# Mutating a minibinder against a Lachnospiraceae shikimate kinase

The binder covered a tyrosine-rich surface of shikimate kinase from Lachnospiraceae, made of short helical stretches and their adjoining loops, with charged side chains around the edge. The 69-residue minibinder lay against it mainly through its second and third helices.

Target sequence: MNILLFGVSNVGKTTIGRIMAEKLGYSFYDIDDEIKSFYGYRNIDAFIKANPYAAERDQKRGYIIEQLIKKDDNKVMAVPPIYYTRYYTTYLKKASSEVVCVEIQDTPENIFDRLIFTDENDEPYHDDEYKNARKSKYIKAIKEDIRYFKPAFSKIEHQVNIAGLNADKAAAQIISELNLSENK

Starting binder: SEAKKQEAMKLIQDLTAVLQDPDNKESGVELEKQLQDVFNAVDDLGVEDDEVNPALMSLFLVFIARVKQ

Backbone model:
Amino acid sequence: MNILLFGVSNVGKTTIGRIMAEKLGYSFYDIDDEIKSFYGYRNIDAFIKANPYAAERDQKRGYIIEQLIKKDDNKVMAVPPIYYTRYYTTYLKKASSEVVCVEIQDTPENIFDRLIFTDENDEPYHDDEYKNARKSKYIKAIKEDIRYFKPAFSKIEHQVNIAGLNADKAAAQIISELNLSENK
Amino acid sequence: SEAKKQEAMKLIQDLTAVLQDPDNKESGVELEKQLQDVFNAVDDLGVEDDEVNPALMSLFLVFIARVKQ
């Protein structure tokens, strides 16, 4: 089983995906971590700067996902926001019969609350005063991201709204909607 | 259907010609918008076809080659 989690940045794919993997007894992969490790990028900003077009990033991300699907383990993959979802959902399903794609959705306000800054080493840091002083700007940017990805994400077979759920409850809800059994 | 398959292939072929035209002065941003529109239009046609999917991958790679020049 290969579960691919899609959604806009900061919707909770990595946190929820890790909890899902633990509950299912599956492996967990964050595709941007795999990109950094495989290609030797210091941080995700370096990857984006070297690959400024969505198609370039999505090609490299797709290659990593394809290599992971060839492995024999059951896995949950947190997929960074990609626009060319048909390339992955159609192509990867022909390569493996055990591919399930899920879009995780939340409100712009909840996504804003999850927003964490990262430094040059992708290490998280907090500046709540700076962040909250610019709340309207960040909410607007999040709404624009949701709109930008909507054509791509609307084609994903499973659409799960996690508004009002913490990460543990969101993970359990997605597992239930996929008709999967927890291993614990 | 065969008609929807031919429509999908035409969208792909038309943008391939745009991407391969050395006289086209459109920016990579403008060309990527067109690429995204073709992917969306093909998705909306609902075609699952052994010819269409490889053609989309070829178009994807043609775009990448164009914008890296």
């Amino acid at each position: 089983m290969n579960i691919l989690l899609f959604g806009v940045s900061n919707v909770g794919k990595t946190t929820i995906g890790r909890i899902m993997a633990e509950k299912l007894g599956y492996s967990f992969y964050d595709i941007d971590d795999e990109i950094k490790s495989f290609y030797g990028y210091r941080n995700i900003d370096a990857f984006i700067k070297a690959n400024p077009y969505a198609a370039e990033r999505d090609q490299k991300r797709g290659y990593i996902i394809e290599q992971l699907i060839k492995k024999d383990d059951n896995k949950v993959m947190a997929v960074p926001p990609i626009y060319y979802t048909r390339y992955y959902t159609t192509y990867l399903k022909k390569a493996s019969s055990e591919v399930v794609c899920v879009e995780i959705q939340d409100t712009p306000e909840n996504i804003f609350d999850r927003l964490i800054f990262t430094d040059e080493n992708d290490e998280p840091y907090h500046d709540d005063e700076y962040k909250n002083a610019r709340k309207s700007k960040y909410i607007k940017a999040i709404k624009e991201d949701i709109r930008y990805f909507k054509p791509a994400f609307s084609k994903i077979e499973h659409q799960v709204n996690i508004a009002g759920l913490n990460a543990d409850k969101a993970a359990a809800q997605i597992i239930s909607e996929l008709n999967l059994s927890e291993n614990k | 259907s065969e008609a929807k398959k031919q429509e999908a292939m035409k969208l792909i072929q038309d943008l391939t010609a745009v991407l391969q035209d050395p006289d086209n002065k459109e920016s990579g941003v403008e060309l990527e918008k067109q690429l995204q529109d073709v992917f969306n239009a093909v998705d909306d046609l609902g075609v699952e076809d052994d010819e269409v999917n490889p053609a989309l991958m070829s178009l994807f790679l043609v775009f990448i080659a164009r914008v890296k020049q």

Every structure and effect on binding here came from a prediction model, so treat them as reasonable guesses rather than measurements. Each round made one mutation in the best design so far.

## Round 1: Lys68→Asn

The binder's Lys68, at the end of helix 3, sat close to another positive charge, the target's Lys60. With Lys68→Asn, the predicted interface was better than that of the starting design. Asn68 hydrogen-bonded to the target's Glu56, and trading a repulsion for a compact polar contact probably helped. The mutation was carried forward.

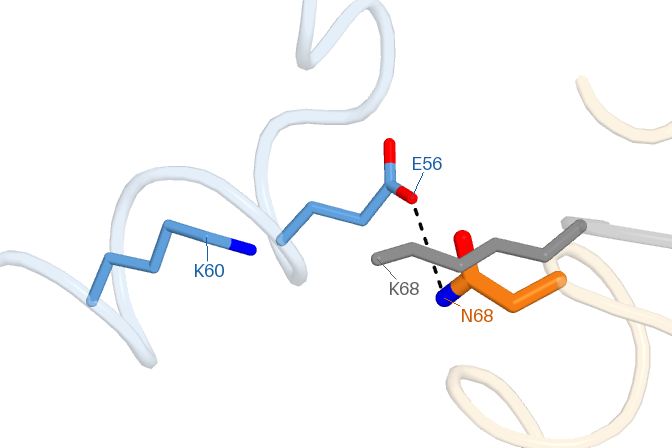
Lys68→Asn near the target's Glu56 and Lys60, with the old side chain in gray, the new one in orange and target residues in blue. In every panel, a dashed line is a polar contact in that particular model; the discussion ignores those that don't recur across predictions.

## Round 2: Glu32→Arg

Glu32, on binder helix 2, packed against the target's Tyr53 and Ala54 and hydrogen-bonded to Tyr84 and the backbone of Ala54 and Ala55. Against the best design so far, Glu32→Arg sharply lowered predicted affinity, and no reliable binding mode emerged. A carboxylate can accept hydrogen bonds from backbone NH groups, whereas arginine's side chain is a donor, which may explain the loss.

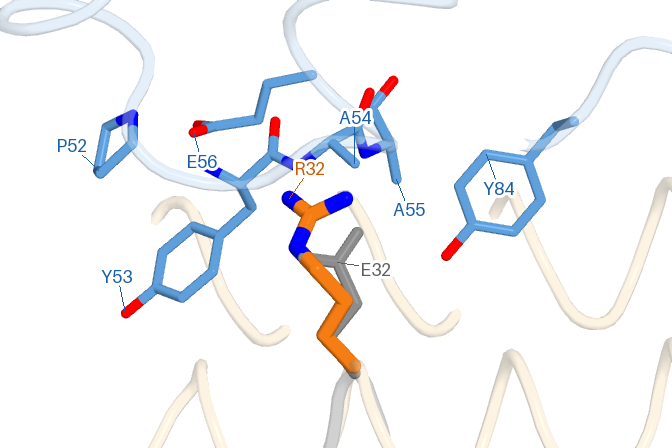
Glu32→Arg laid onto the earlier design's pose, near the target's Tyr53, Ala54, Ala55 and Tyr84.

## Round 3: Gln36→Ile

One turn along, the binder's Gln36 lay against the target's Tyr83, Tyr84 and Tyr148 and hydrogen-bonded to the last of these. The Gln36→Ile variant was predicted to lose much of its affinity. Its placement on the target became uncertain. Isoleucine is shorter, branched and nonpolar, so it presumably could not replace an amide reaching in among the tyrosines.

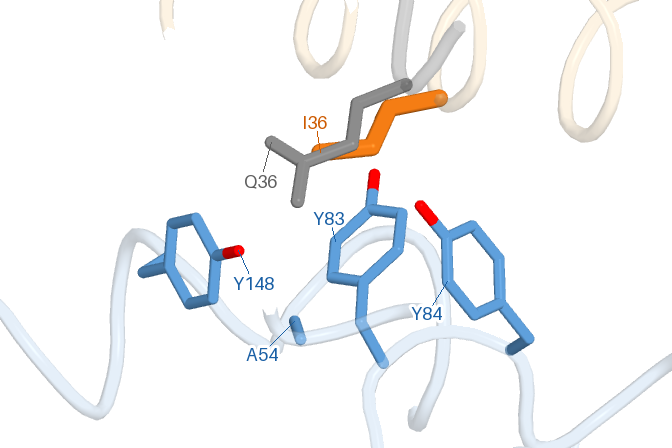
Gln36→Ile with the target's Tyr83, Tyr84 and Tyr148.

## Round 4: Asn53→Lys

Asn53, on binder helix 3, only grazed the target's Arg86 and Thr90. With Asn53→Lys, modelled affinity fell far below that of the best design so far. Lys53 packed on the target's Tyr87 and Tyr91 and made a backbone hydrogen bond with Tyr87. However, the binder's Val47 and Glu48 lost their bonds to Arg86, and its Asp43 came off the target's Lys155. An extra positive charge probably sat badly in this basic region.

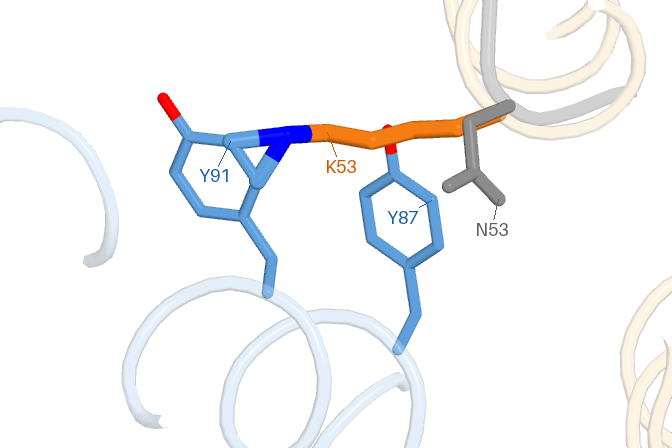
Asn53→Lys with the target's Tyr87 and Tyr91, the old binder laid onto the new pose.

## Round 5: Ile64→Thr

The binder's Ile64, on helix 3, rested on the target's Ala55 and Gln59. Carrying Ile64→Thr, the binder was severely impaired in predicted binding, and the model could not dock it convincingly. Threonine keeps the branching but is smaller and more polar, so the likely cost was hydrophobic cover over Ala55.

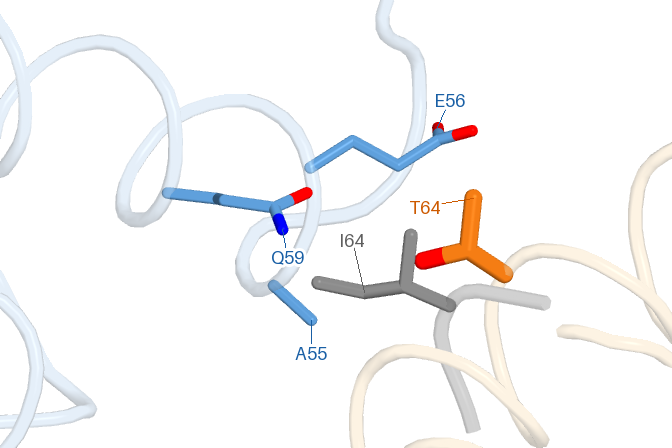
Ile64→Thr with the target's Ala55, Glu56 and Gln59.

## Round 6: Asn68→His

The binder's Asn68, introduced earlier, hydrogen-bonded to the target's Glu56. The Asn68→His variant lost a great deal of computed affinity. Yet His68 kept that hydrogen bond and also packed against Glu56, so the contacts did not explain the result. Evidently a bond to Glu56 was not enough by itself, and Asn68 stayed.

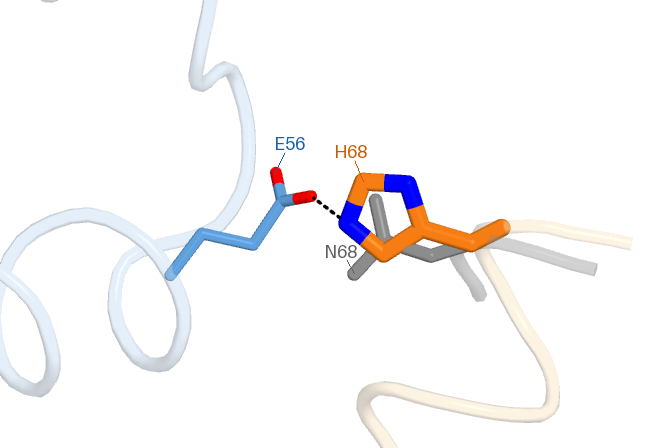
Asn68→His beside the target's Glu56.

## Round 7: Asn53→Asp

The binder's Asn53 was still making only glancing contact with the target's Arg86 and Thr90. For Asn53→Asp, the modelled interface was better than that of the best design so far. Asp53 formed salt bridges with the target's Arg86 and Lys94, although the binder's Glu48 gave up its own bridge to Arg86. Together with the lysine result, this suggested that the region favored negative charge. Asp53 was kept alongside Asn68.

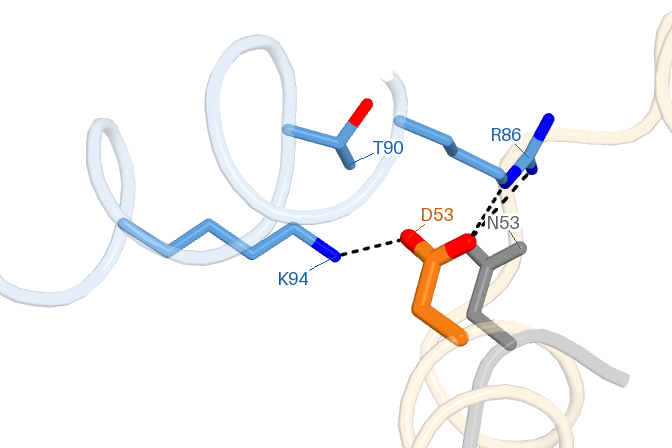
Asn53→Asp with the target's Arg86, Thr90 and Lys94.

## Round 8: Phe60→Met

Phe60, in the middle of binder helix 3, packed on the target's Ala55, Gln59 and Tyr84. Relative to the best design so far, Phe60→Met raised predicted affinity. Met60 retained Ala55 and Tyr84 but not Gln59, and the binder's Asp53 lost its bridge to Lys94. The gain was not obvious from the contacts, though a flexible hydrophobic chain may have fitted more easily than a rigid ring. Met60 joined Asp53 and Asn68.

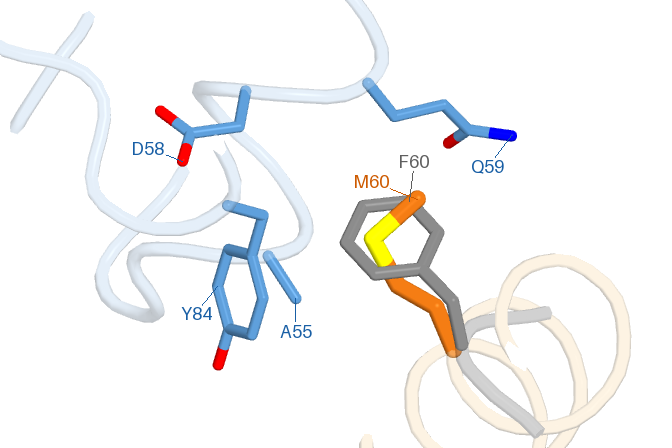
Phe60→Met with the target's Ala55, Gln59 and Tyr84.

## Round 9: Asp43→Arg

Asp43, late in binder helix 2, formed a salt bridge with the target's Arg86 and lay against Lys155. The Asp43→Arg variant was expected to lose affinity. Arg43 hydrogen-bonded to the backbone of the target's Pro151 and packed on Pro151 and Lys155, while the binder's Met60 picked up the target's Gln59. These additions apparently did not repay losing a salt bridge and putting a positive charge near two basic residues.

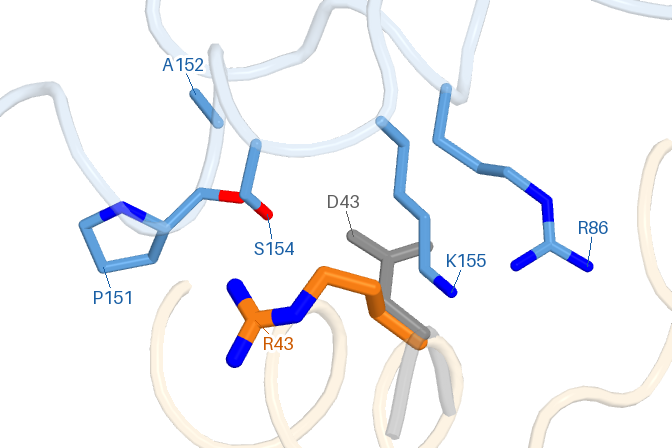
Asp43→Arg with the target's Arg86, Pro151 and Lys155.

## Round 10: Glu32→Trp

The binder's Glu32 still held its hydrogen bonds to the target's Tyr84 and the Ala54 and Ala55 backbone. With Glu32→Trp, predicted affinity dropped steeply, and no dependable complex was found. An aromatic ring can look attractive among tyrosines, but tryptophan is bulky and could not have reproduced the carboxylate's hydrogen bonds.

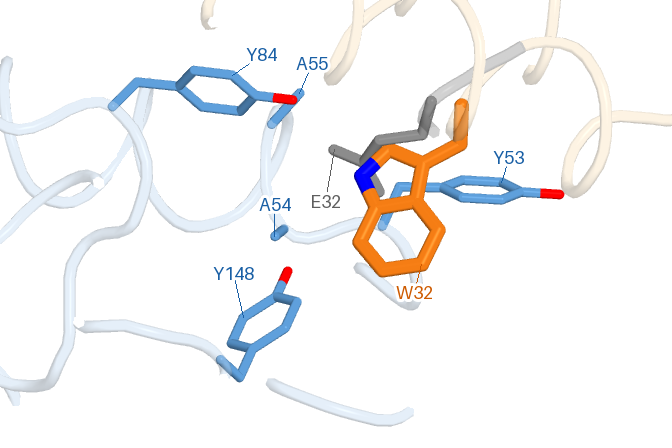
Glu32→Trp with the target's Tyr53, Ala54, Ala55 and Tyr84.

## Round 11: Ile64→Gln

In the best design so far, the binder's Ile64 packed on the target's Ala55, Glu56 and Gln59. Carrying Ile64→Gln, the binder was predicted to bind far more weakly. Gln64 made a hydrogen bond to Gln59 but lost the packing. As with threonine, a polar group seemed a poor substitute for a hydrophobic surface here.

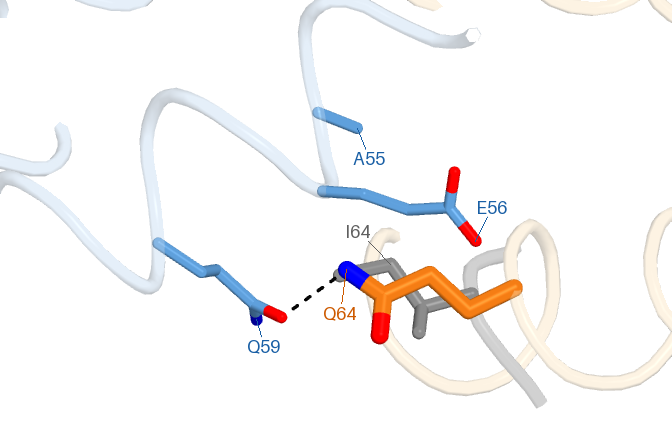
Ile64→Gln with the target's Ala55, Glu56 and Gln59.

## Round 12: Glu32→Leu

Besides hydrogen-bonding, the binder's Glu32 packed against the target's Tyr53 and Ala54. The Glu32→Leu variant suffered a large loss of modelled affinity and had no well-defined position on the target. Leucine is fairly close to glutamate in size, so bulk alone was unlikely to explain the failures at this position. The missing polar tip was a better candidate.

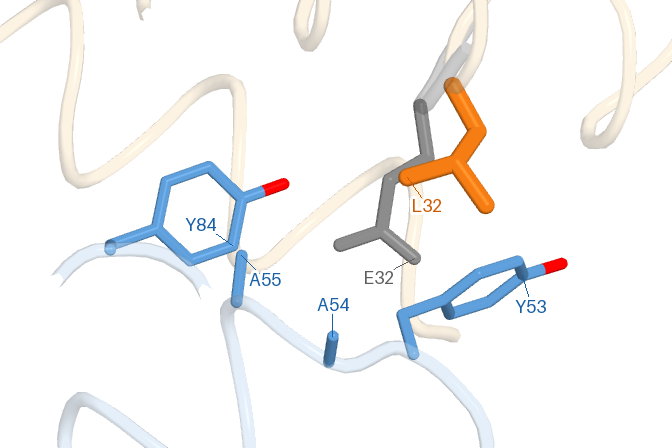
Glu32→Leu laid onto the earlier design's pose, near the target's Tyr53, Ala54, Ala55 and Tyr84.

## Round 13: Glu32→Gln

This mutation put an amide in place of the binder carboxylate that bonded to the target's Ala54, Ala55 and Tyr84. The computed interface for Glu32→Gln was far worse than that of the best design so far. Gln32 kept the packing on Tyr53 and the backbone bond to Ala54, but lost the bonds to Ala55 and Tyr84. The binder's Gln36 also came off Tyr84. With the shape nearly unchanged, this was the clearest sign that the site needed the carboxylate itself.

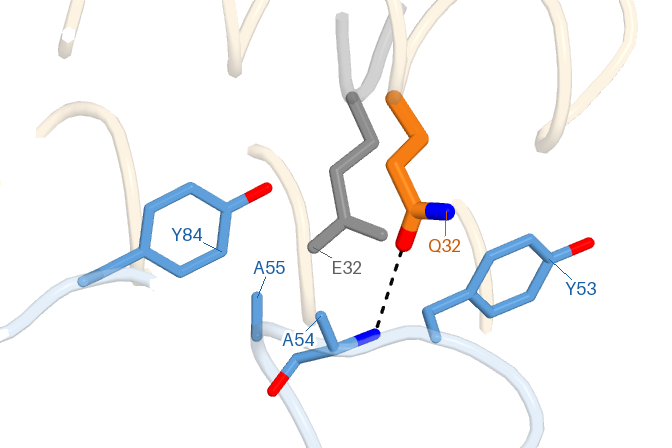
Glu32→Gln with the target's Tyr53, Ala54, Ala55 and Tyr84.

## Round 14: Gly28→Ala

Gly28, on binder helix 2, just brushed the target's Tyr53. Measured against nothing more than the modelled best design so far, Gly28→Ala greatly lowered predicted affinity. Ala28 packed on Tyr53, but the binder shifted, with its Glu32 losing the hydrogen bond to the target's Tyr84 and its Gln36 losing the packing on Tyr148. Glycine's lack of a side chain probably let the helix sit close enough for those contacts.

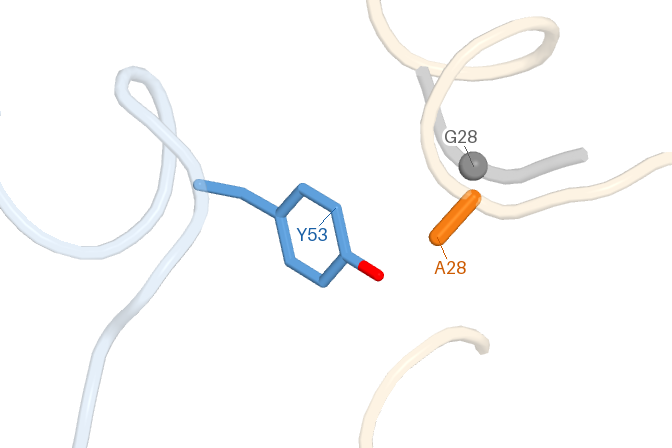
Gly28→Ala beside the target's Tyr53.

## Round 15: Gln36→Phe

The binder's Gln36 sat among the target's Tyr83, Tyr84 and Tyr148, hydrogen-bonded to Tyr148. The Gln36→Phe variant was predicted to lose affinity by a wide margin. Phe36 packed on the target's Ala54, Ala55 and Tyr83 instead. New contacts appeared with the target's Arg86 and Gln59, but the binder's Glu32 and Leu35 lost their hold on Tyr84, and its Ile64 left Ala55. The ring seemed to disturb the core while, like isoleucine, offering no bond to Tyr148.

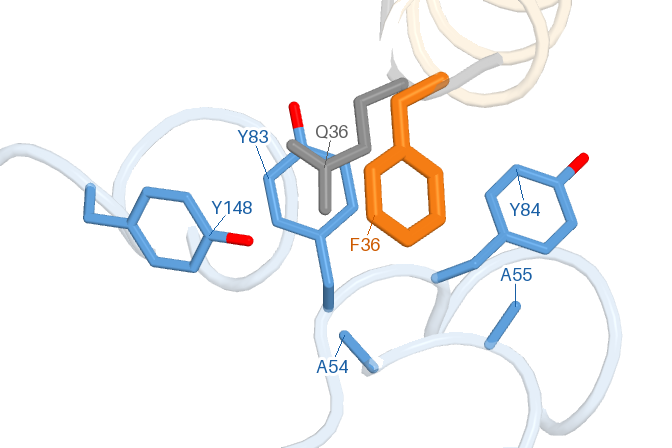
Gln36→Phe with the target's Ala54, Ala55, Tyr83, Tyr84 and Tyr148.

## Round 16: Met57→Tyr

Met57, on binder helix 3, lay against the target's Tyr87. With Met57→Tyr, expected affinity stayed about level with the best design so far. Tyr57 also packed on Tyr87. The binder's Asp44 and Asp53 gained salt bridges to the target's Lys155 and Lys94 respectively, and its Met60 reached Gln59, all without a net benefit. Either large side chain appeared able to cover Tyr87, and Met57 was retained.

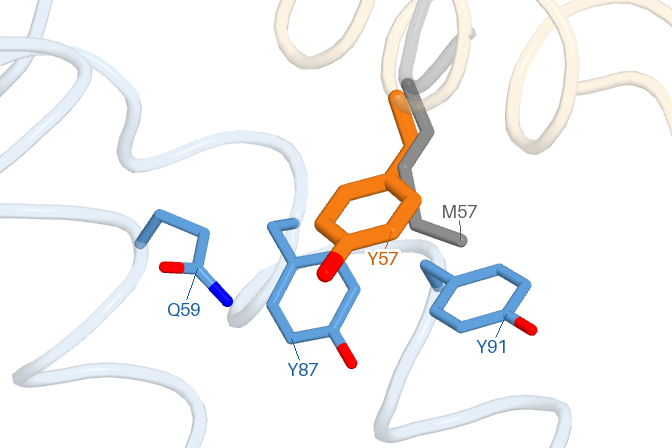
Met57→Tyr with the target's Gln59, Tyr87 and Tyr91.

## Round 17: Leu61→Ala

The binder's Leu61, on helix 3, made only marginal contact with the target's Gln59. Carrying Leu61→Ala, the binder was impaired in modelled binding. Ala61 had no consistent contact with the target. The binder's Val47 lost its backbone bond to the target's Arg86, although its Gln36 gained a hydrogen bond to Tyr84 and its Phe39 packed on Arg86. The effect may have been indirect, with leucine helping to hold the helices in position.

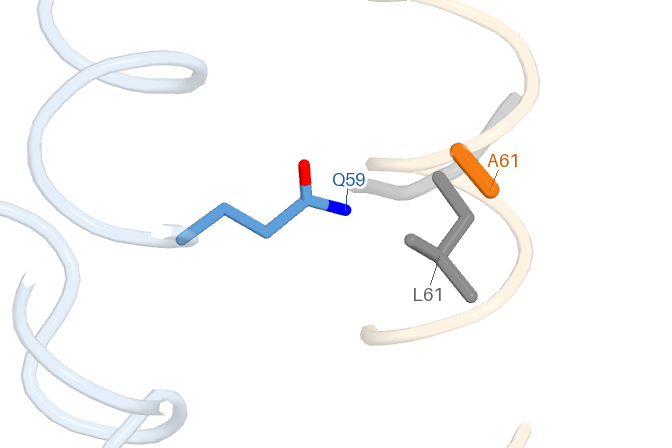
Leu61→Ala near the target's Gln59.

## Round 18: Leu56→Glu

Leu56, on binder helix 3, packed against the target's Arg86. The Leu56→Glu variant lost much of its predicted affinity, and the model settled on no trustworthy arrangement. An acid beside arginine sounds sensible, but the binder's Asp43 and Asp53 already paired with Arg86. A third probably crowded negative charge together while removing useful nonpolar packing.

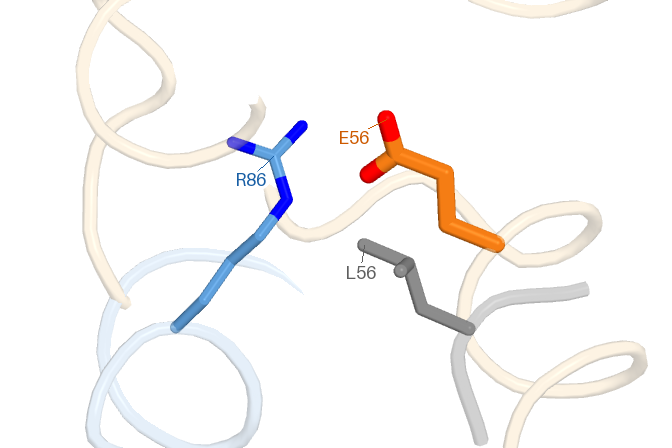
Leu56→Glu laid onto the earlier design's pose, near the target's Arg86.

## The final design and what this target wants

The best design overall was the one from round 8, carrying Asn53→Asp/Phe60→Met/Lys68→Asn. Its predicted binding was far better than that of the starting design, and its interface was modelled with confidence.

Final binder: SEAKKQEAMKLIQDLTAVLQDPDNKESGVELEKQLQDVFNAVDDLGVEDDEVDPALMSLMLVFIARVNQ

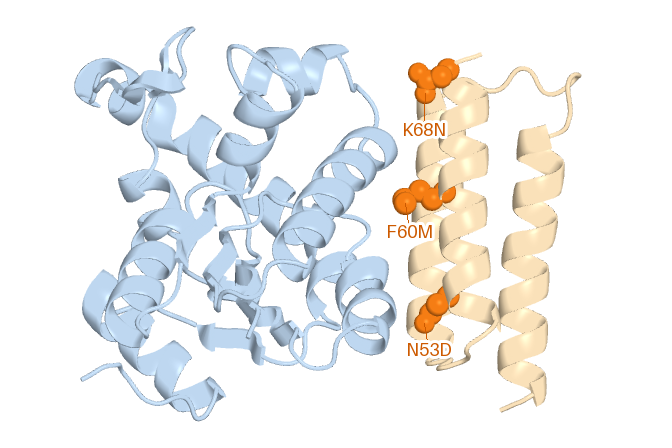
The whole final complex, with the target in pale blue, the binder in pale orange and the side chains that differ from the start as orange spheres.

On binder helix 2, the predictions favored a precise polar core: Glu32 for the target's Tyr84 and the Ala54 and Ala55 backbone, Gln36 for Tyr148, and glycine at position 28 to leave room for Tyr53. The binder's Leu35, Phe39 and Asn40 also contacted the target's Tyr83 or Tyr84, but were never varied.

On binder helix 3, they favored hydrophobic side chains: Leu56 against the target's Arg86, methionine or tyrosine at 57 against Tyr87, Met60 over Ala55 and Tyr84, and Ile64 over Ala55 and Gln59, with Leu61 left in place. At position 68, facing the target's Glu56, asparagine was preferred to lysine or histidine.

Along the target's basic edge they favored acids, with the binder's Asp43 and Asp53 paired with Arg86 and its Asp50 with Lys94. The things to avoid were positive charge near that edge, polar replacements at binder positions 56 and 64, and trading the hydrogen bonds of Glu32 or Gln36 for hydrophobic bulk.